# A minibinder on the strands of FabZ

The starting design is a 63-residue minibinder that lays two helices and a tail loop against an archaeal 3-hydroxyacyl-ACP dehydratase, FabZ.

Target sequence: MRKIDDLKDEKGCLDMNALKQIIPYEYPFLMIDRVEILEKNKIVAIKNVTANEEFFKGHFAGFPIMPGALIVEGMGQAGTLLVRYNLENHYEKDVLAYKIREAKFKEPVFPGMQIKYELALMGQDERGAMLTAVASVNGKEVAEAQMMLAVVSRRDFRSKYSPVYK

Starting binder: SEINEEIERLKKEARRVFDRLMEILFDGTGTEEEADRLEKKQWALADEIFRLLKKAGRNDSVL

All structures and effects on binding described here are computed predictions, not laboratory measurements.

Helix 1 of the binder sets F18 against target G123, Q124, D125 and M130, while its L25 and F26 meet target Y98. In helix 2, E39 forms salt bridges with target K99 and R101, and W43 covers a patch around target M122 and T132. The tail hydrogen-bonds through its backbone to target N41, in a loop beside the strands.

Each step makes swaps in the running best, initially the starting design, and is judged against it. Swaps are always in the binder, and target residues are labelled as such.

## The helix faces and the tail

Q: What does E39->A + F50->L do?

A: Predicted affinity is about the same, and the starting design stays the running best. A39 gives up the salt bridges to target K99 and R101 and only grazes target M130. L50 reaches target M122, whereas F50 has no consistent partner. A gain may offset a loss, or both swaps may matter little.

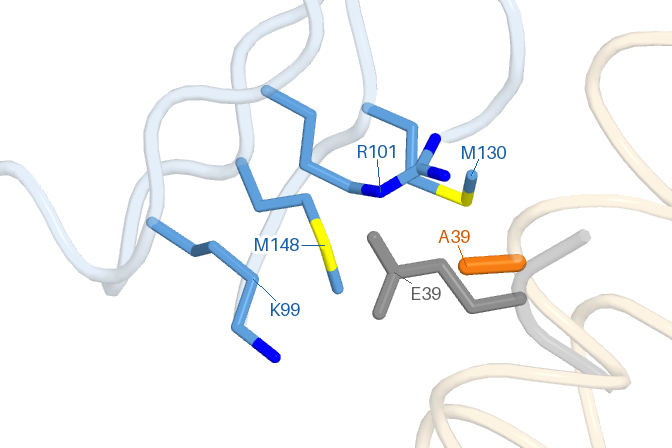
E39->A near target K99, R101 and M130, with the old side chain gray, the new one orange and target residues blue. In every panel, a dashed line is a polar contact in that particular model; the text goes by what most predictions agree on, which may be fewer bonds.

Q: How does L21->E + L63->I fare?

A: This design is a poorer predicted binder. L21 rests against target M130, but E21 hardly reaches it, while I63 keeps the tail's contacts with target M122 and G123. The likelier cost is replacing a hydrophobic side chain with a charge beside methionine.

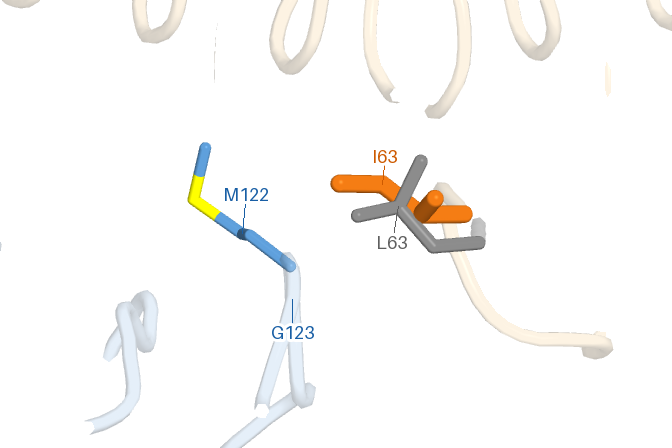
L63->I beside target M122 and G123.

Q: What follows from F18->G + V62->I?

A: Predicted affinity is far lower. The binder can no longer be placed reliably, so there are no new contacts to read. Glycine removes the ring lying along target G123 to D125 and tends to destabilize helices. That seems more disruptive than enlarging V62 beside target M122, though the swaps are not separated.

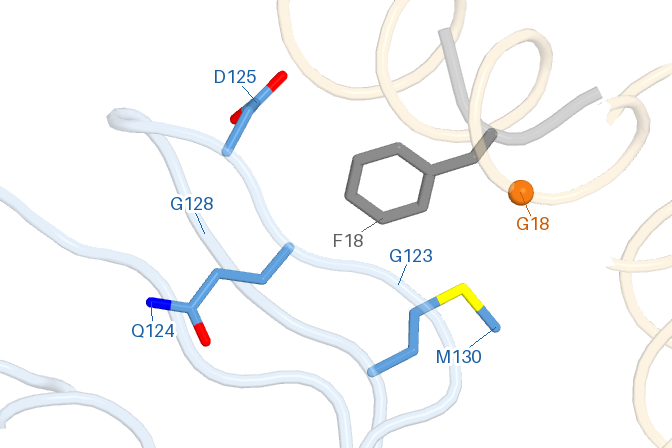
F18->G beside target G123, Q124, D125 and M130.

Q: What is the effect of E39->Q + V62->M?

A: The pair is predicted to diminish binding. Neutral Q39 still touches target M148 but loses the salt bridges to target K99 and R101. M62 meets target M122 as valine does, and binder W43 gains a hydrogen bond to target Q146. Lost charge pairing may contribute, but cannot be the whole account, since the A39 design tolerates it.

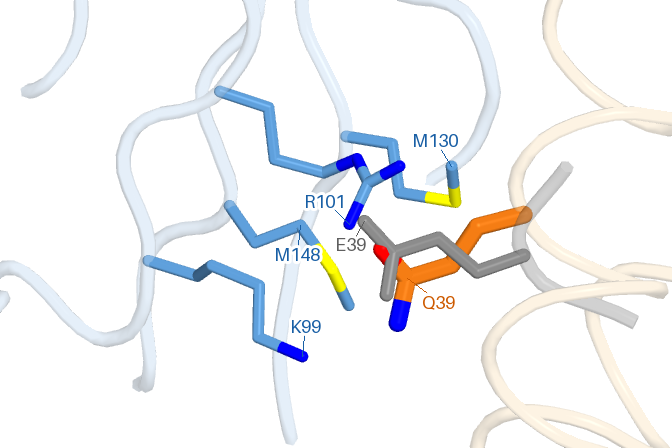
E39->Q near target K99, R101 and M148.

Q: What happens with F18->L + E39->D?

A: The design is predicted to bind far more weakly, and its position on the target is uncertain. Leucine lacks the flat face that F18 offers target G123 to D125. Aspartate keeps the charge but has less reach toward target K99 and R101. Either change could be responsible.

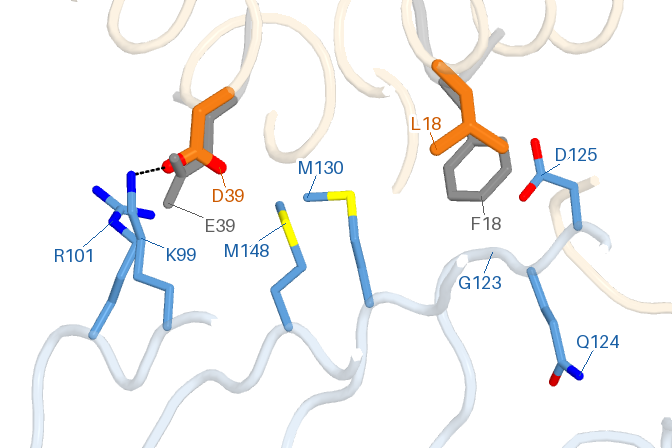
F18->L + E39->D with target K99, R101, G123, Q124 and D125.

Q: How does D27->E + E39->Y compare?

A: Predicted affinity is lower. E27 fails to keep the salt bridge that D27 makes with target R127. Y39 lies against target R101, M130 and M148 but cannot pair charges. Binder D36 picks up a bridge to target R101, and binder L21 and L25 reach target M148, apparently without making up the difference.

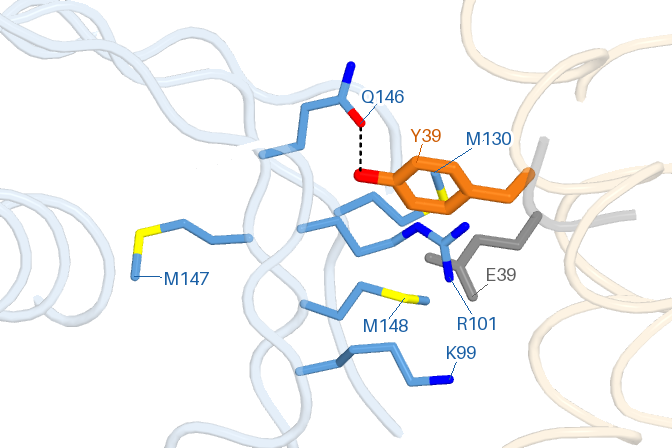
E39->Y among target K99, R101, M130 and M148.

## Helix 1 along the target strands

Q: What comes of L25->E + S61->P?

A: This step is predicted to boost binding, and both swaps enter the running best. L25 simply leans on target Y98. E25 keeps that contact, adds hydrogen bonds to it, including a backbone one, touches target M148 and forms a salt bridge with target K99. Binder D36 also pairs with target R101, while P61 stays against target N41. Glutamate plausibly suits this spot by satisfying polar groups that leucine cannot, though proline may help by stiffening the tail.

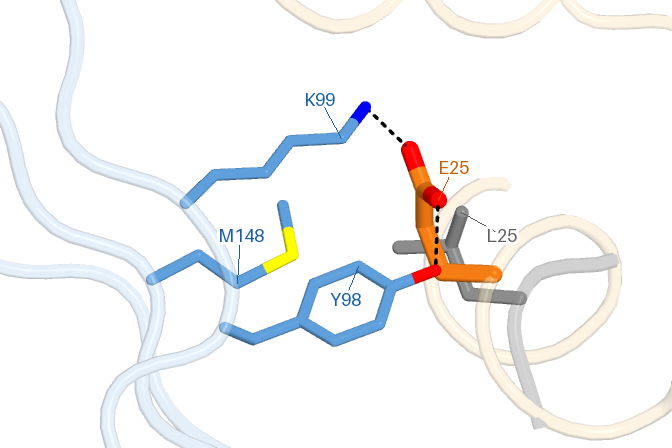
L25->E beside target Y98, K99 and M148.

Q: What does F26->Y + D36->N change?

A: The result is a poorer predicted binder. Y26 gains a hydrogen bond to the backbone of target L149 and touches target G128, but leaves target M148. N36 loses the salt bridge to target R101. The new hydrogen bond may not repay the lost charge pair and the cost of taking a hydroxyl out of water.

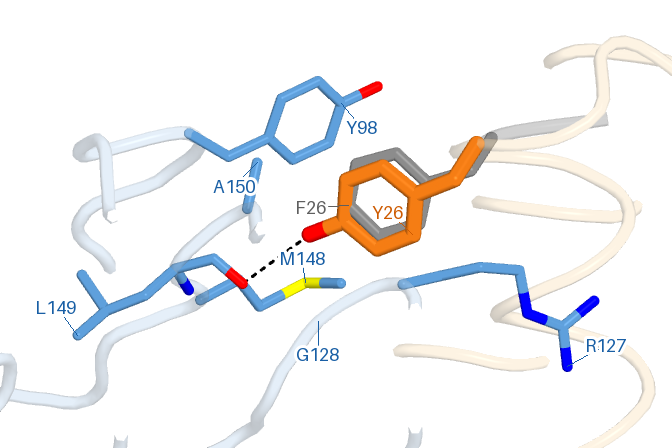
F26->Y among target Y98, R127, M148, L149 and A150.

Q: Where does F18->H + D60->N lead?

A: Predicted affinity is much lower, with no dependable bound arrangement. D60 only brushes target N41 in the running best, so suspicion falls on binder position 18. Histidine is aromatic, but may be too small and polar to replace phenylalanine there.

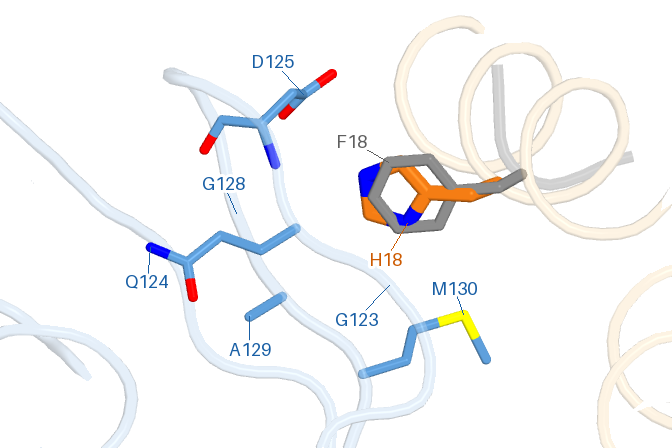
F18->H near target G123, Q124, D125 and M130.

Q: And F18->M + R20->E?

A: These swaps are predicted to diminish binding greatly, leaving no trustworthy model of the complex. Methionine replaces a rigid ring with a flexible chain. R20 has no lasting target contact, so any cost of reversing its charge may be indirect, perhaps through helix stability.

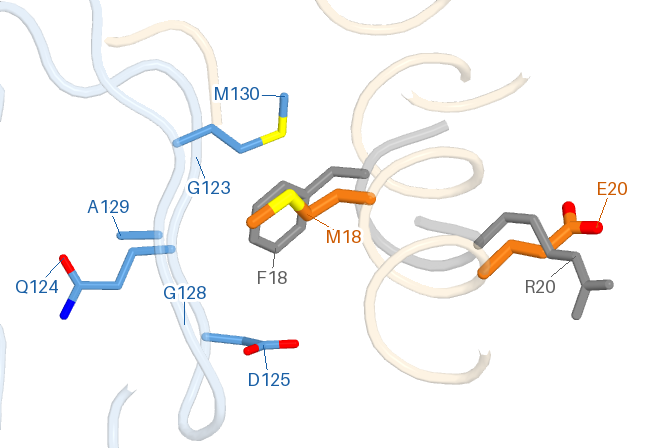
F18->M + R20->E with target G123, Q124, D125 and M130.

## Around target M122 and G123

Q: How does W43->K + D47->F turn out?

A: The design is predicted to bind more tightly and becomes the running best. W43 spans target M122, M130, L131, T132 and Q146. Of these, K43 keeps only M122 and Q146, without tryptophan's hydrogen bond to the latter. One helical turn along, F47 reaches target T132, where D47 has no regular contact. Binder Q42 gains a hydrogen bond to the backbone of target M122, and binder D60 regains its backbone bond to target N41. Moving the aromatic bulk may let helix 2 settle better, but neither swap is tested alone.

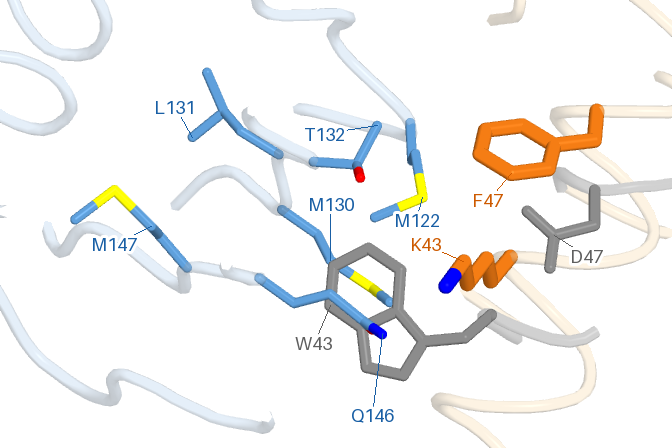
W43->K + D47->F near target M122, M130, T132 and Q146.

Q: What results from F18->K + F26->I?

A: This is a far poorer predicted binder, with no reliable placement. Helix 1 loses the ring against target G123 to D125 and the ring against target Y98, R127 and A150. A charged chain and a smaller, branched one probably cannot cover those surfaces as well.

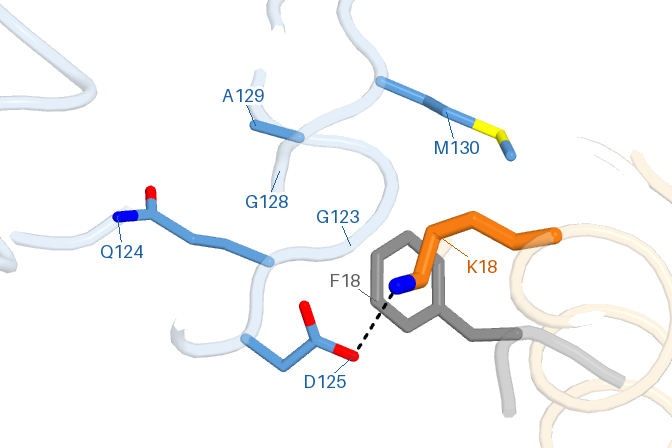
F18->K beside target G123, Q124 and D125.

Q: What about F18->M + E25->L?

A: Predicted affinity is lower. M18 touches target G123 and A129 but loses target Q124 and D125. L25 remains against target Y98 and M148, without glutamate's hydrogen bonds or its bridge to target K99. This fits a useful role for E25, although M18 may share the cost.

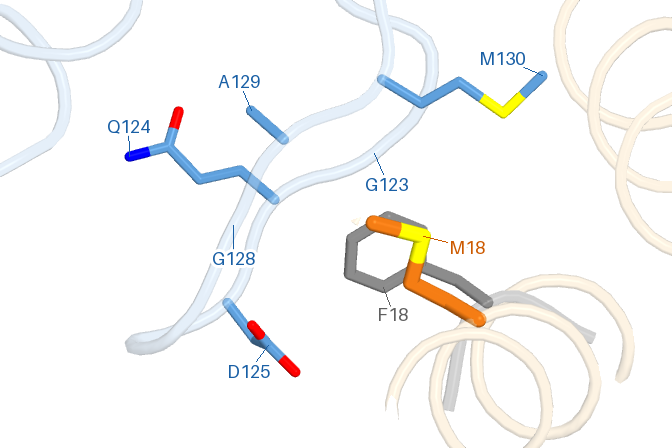
F18->M near target G123, Q124, D125 and A129.

Q: How does F18->M + K43->R perform?

A: It is predicted to bind more weakly. R43 keeps lysine's contacts and adds a hydrogen bond to target Q146, and binder F47 gains target M122. M18 again lets go of target Q124 and D125. With helix 2 gaining contacts, the missing ring is the likelier cause.

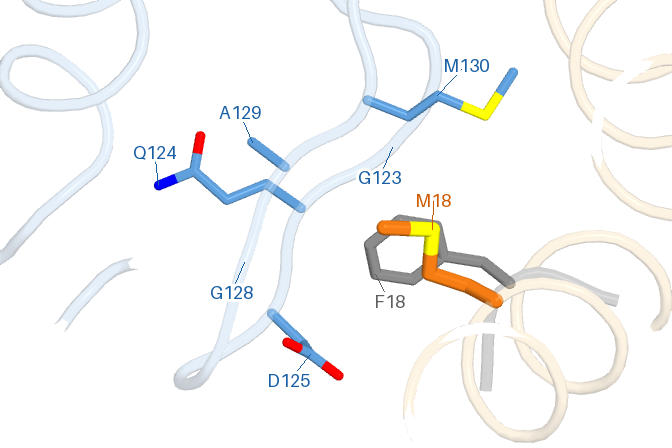
F18->M alongside target G123, Q124, D125 and A129.

## The charged patches and the target loops

Q: What does D27->E + F50->L bring?

A: Predicted affinity is higher, and both swaps are carried into the running best. This time E27 preserves the salt bridge to target R127, which also gains a bridge from binder D19 and contact with binder M22. Binder F26 regains target M148. L50 keeps phenylalanine's contact with target N41 but drops target A120. A closer fit around target R127 may explain the gain. Each swap appears earlier in a pair that brings no improvement, so context seems to matter.

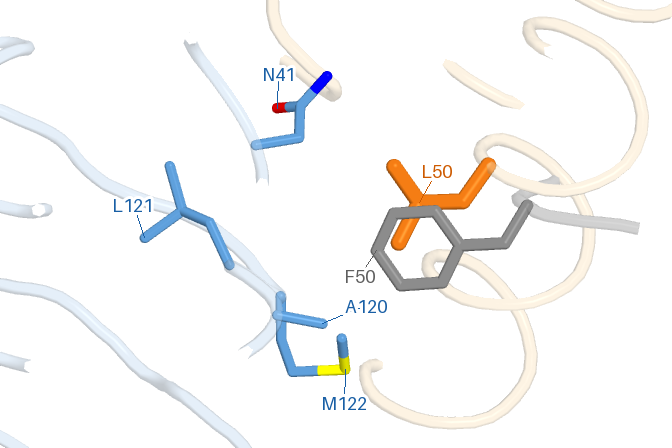
F50->L near target N41, A120 and M122.

Q: What is the outcome of F18->M + E39->F?

A: The pair is predicted to diminish binding. Here M18 retains target G123, Q124 and D125. F39 spreads over target R101, M122, M130 and Q146 but forfeits glutamate's salt bridges, while binder E32 takes up target K99 and binder F47 leaves target M122. Wider nonpolar contact apparently does not offset the combined changes.

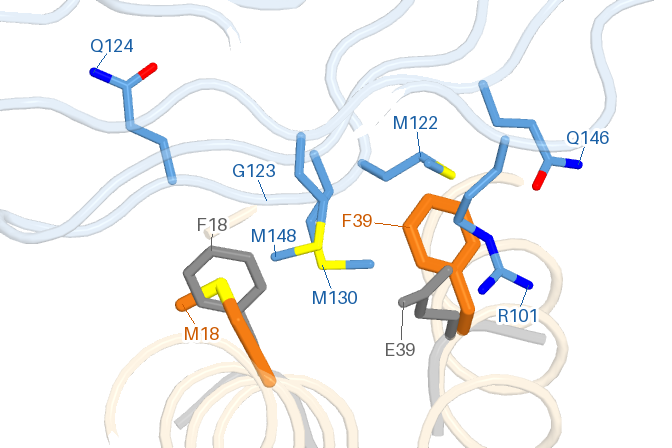
F18->M + E39->F with target R101, M122, G123, Q124, M130 and Q146.

Q: How does E23->L + L63->Q affect the design?

A: It becomes a poorer predicted binder. Position 23 only skims target R127 with either side chain. Q63 stays on target G123 and adds a hydrogen bond to the backbone of target Q124, while target M122 gains binder V62 and loses binder F47. These contacts do not clearly explain the result.

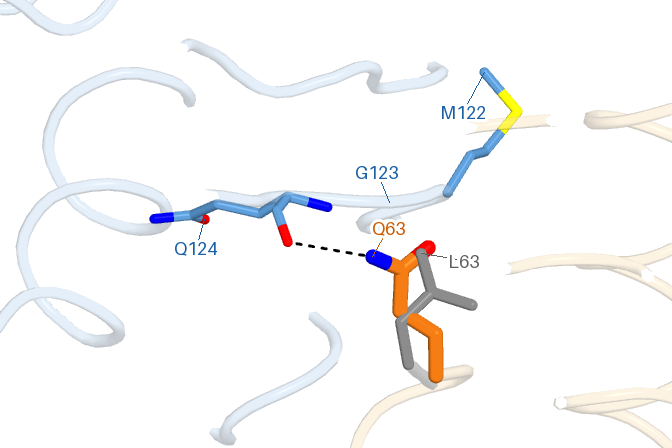
L63->Q beside target M122, G123 and Q124.

## The whole interface

The best design overall carries L25->E + D27->E + W43->K + D47->F + F50->L + S61->P. It is a far better predicted binder than the start, and its interface is modelled with confidence.

Final binder: SEINEEIERLKKEARRVFDRLMEIEFEGTGTEEEADRLEKKQKALAFEILRLLKKAGRNDPVL

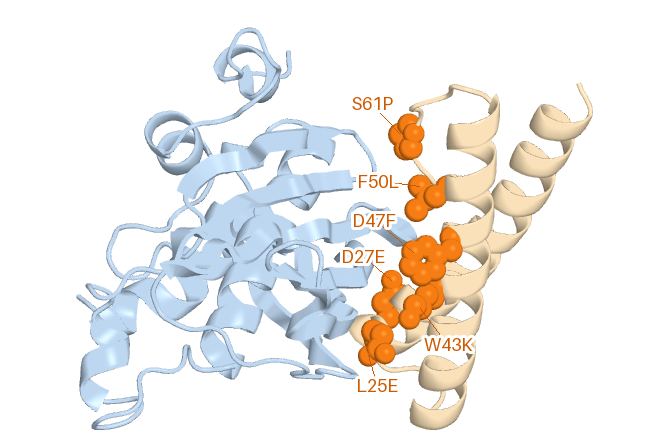
The final complex, with the target pale blue, the binder pale orange and side chains that differ from the start as orange spheres.

The predictions favor phenylalanine at binder positions 18 and 26, the first along target G123 to D125 and the second among target Y98, R127, M148 and A150. Every design lacking F18 falls behind, though each carries another swap too. Nearby, hydrophobic binder L21 and M22 cover target M148.

Around this core, the predictions favor acids facing the target's basic residues: binder E25, D36 and E39 toward target K99 and R101, and binder D19 and E27 toward target R127. On helix 2, they prefer slender K43 together with aromatic F47 over target M122 and T132, with binder Q42 bonding to the target backbone. Binder L50 and the tail carrying P61 meet the target loop at K40 and N41. These preferences come from paired swaps, so they support combinations more firmly than single residues.

The changes to avoid, on these predictions, are replacing the helix 1 phenylalanines, putting an acid at binder position 21, and giving up salt bridges without compensation. An extra hydrogen bond or a wider contact patch does not by itself ensure higher predicted affinity.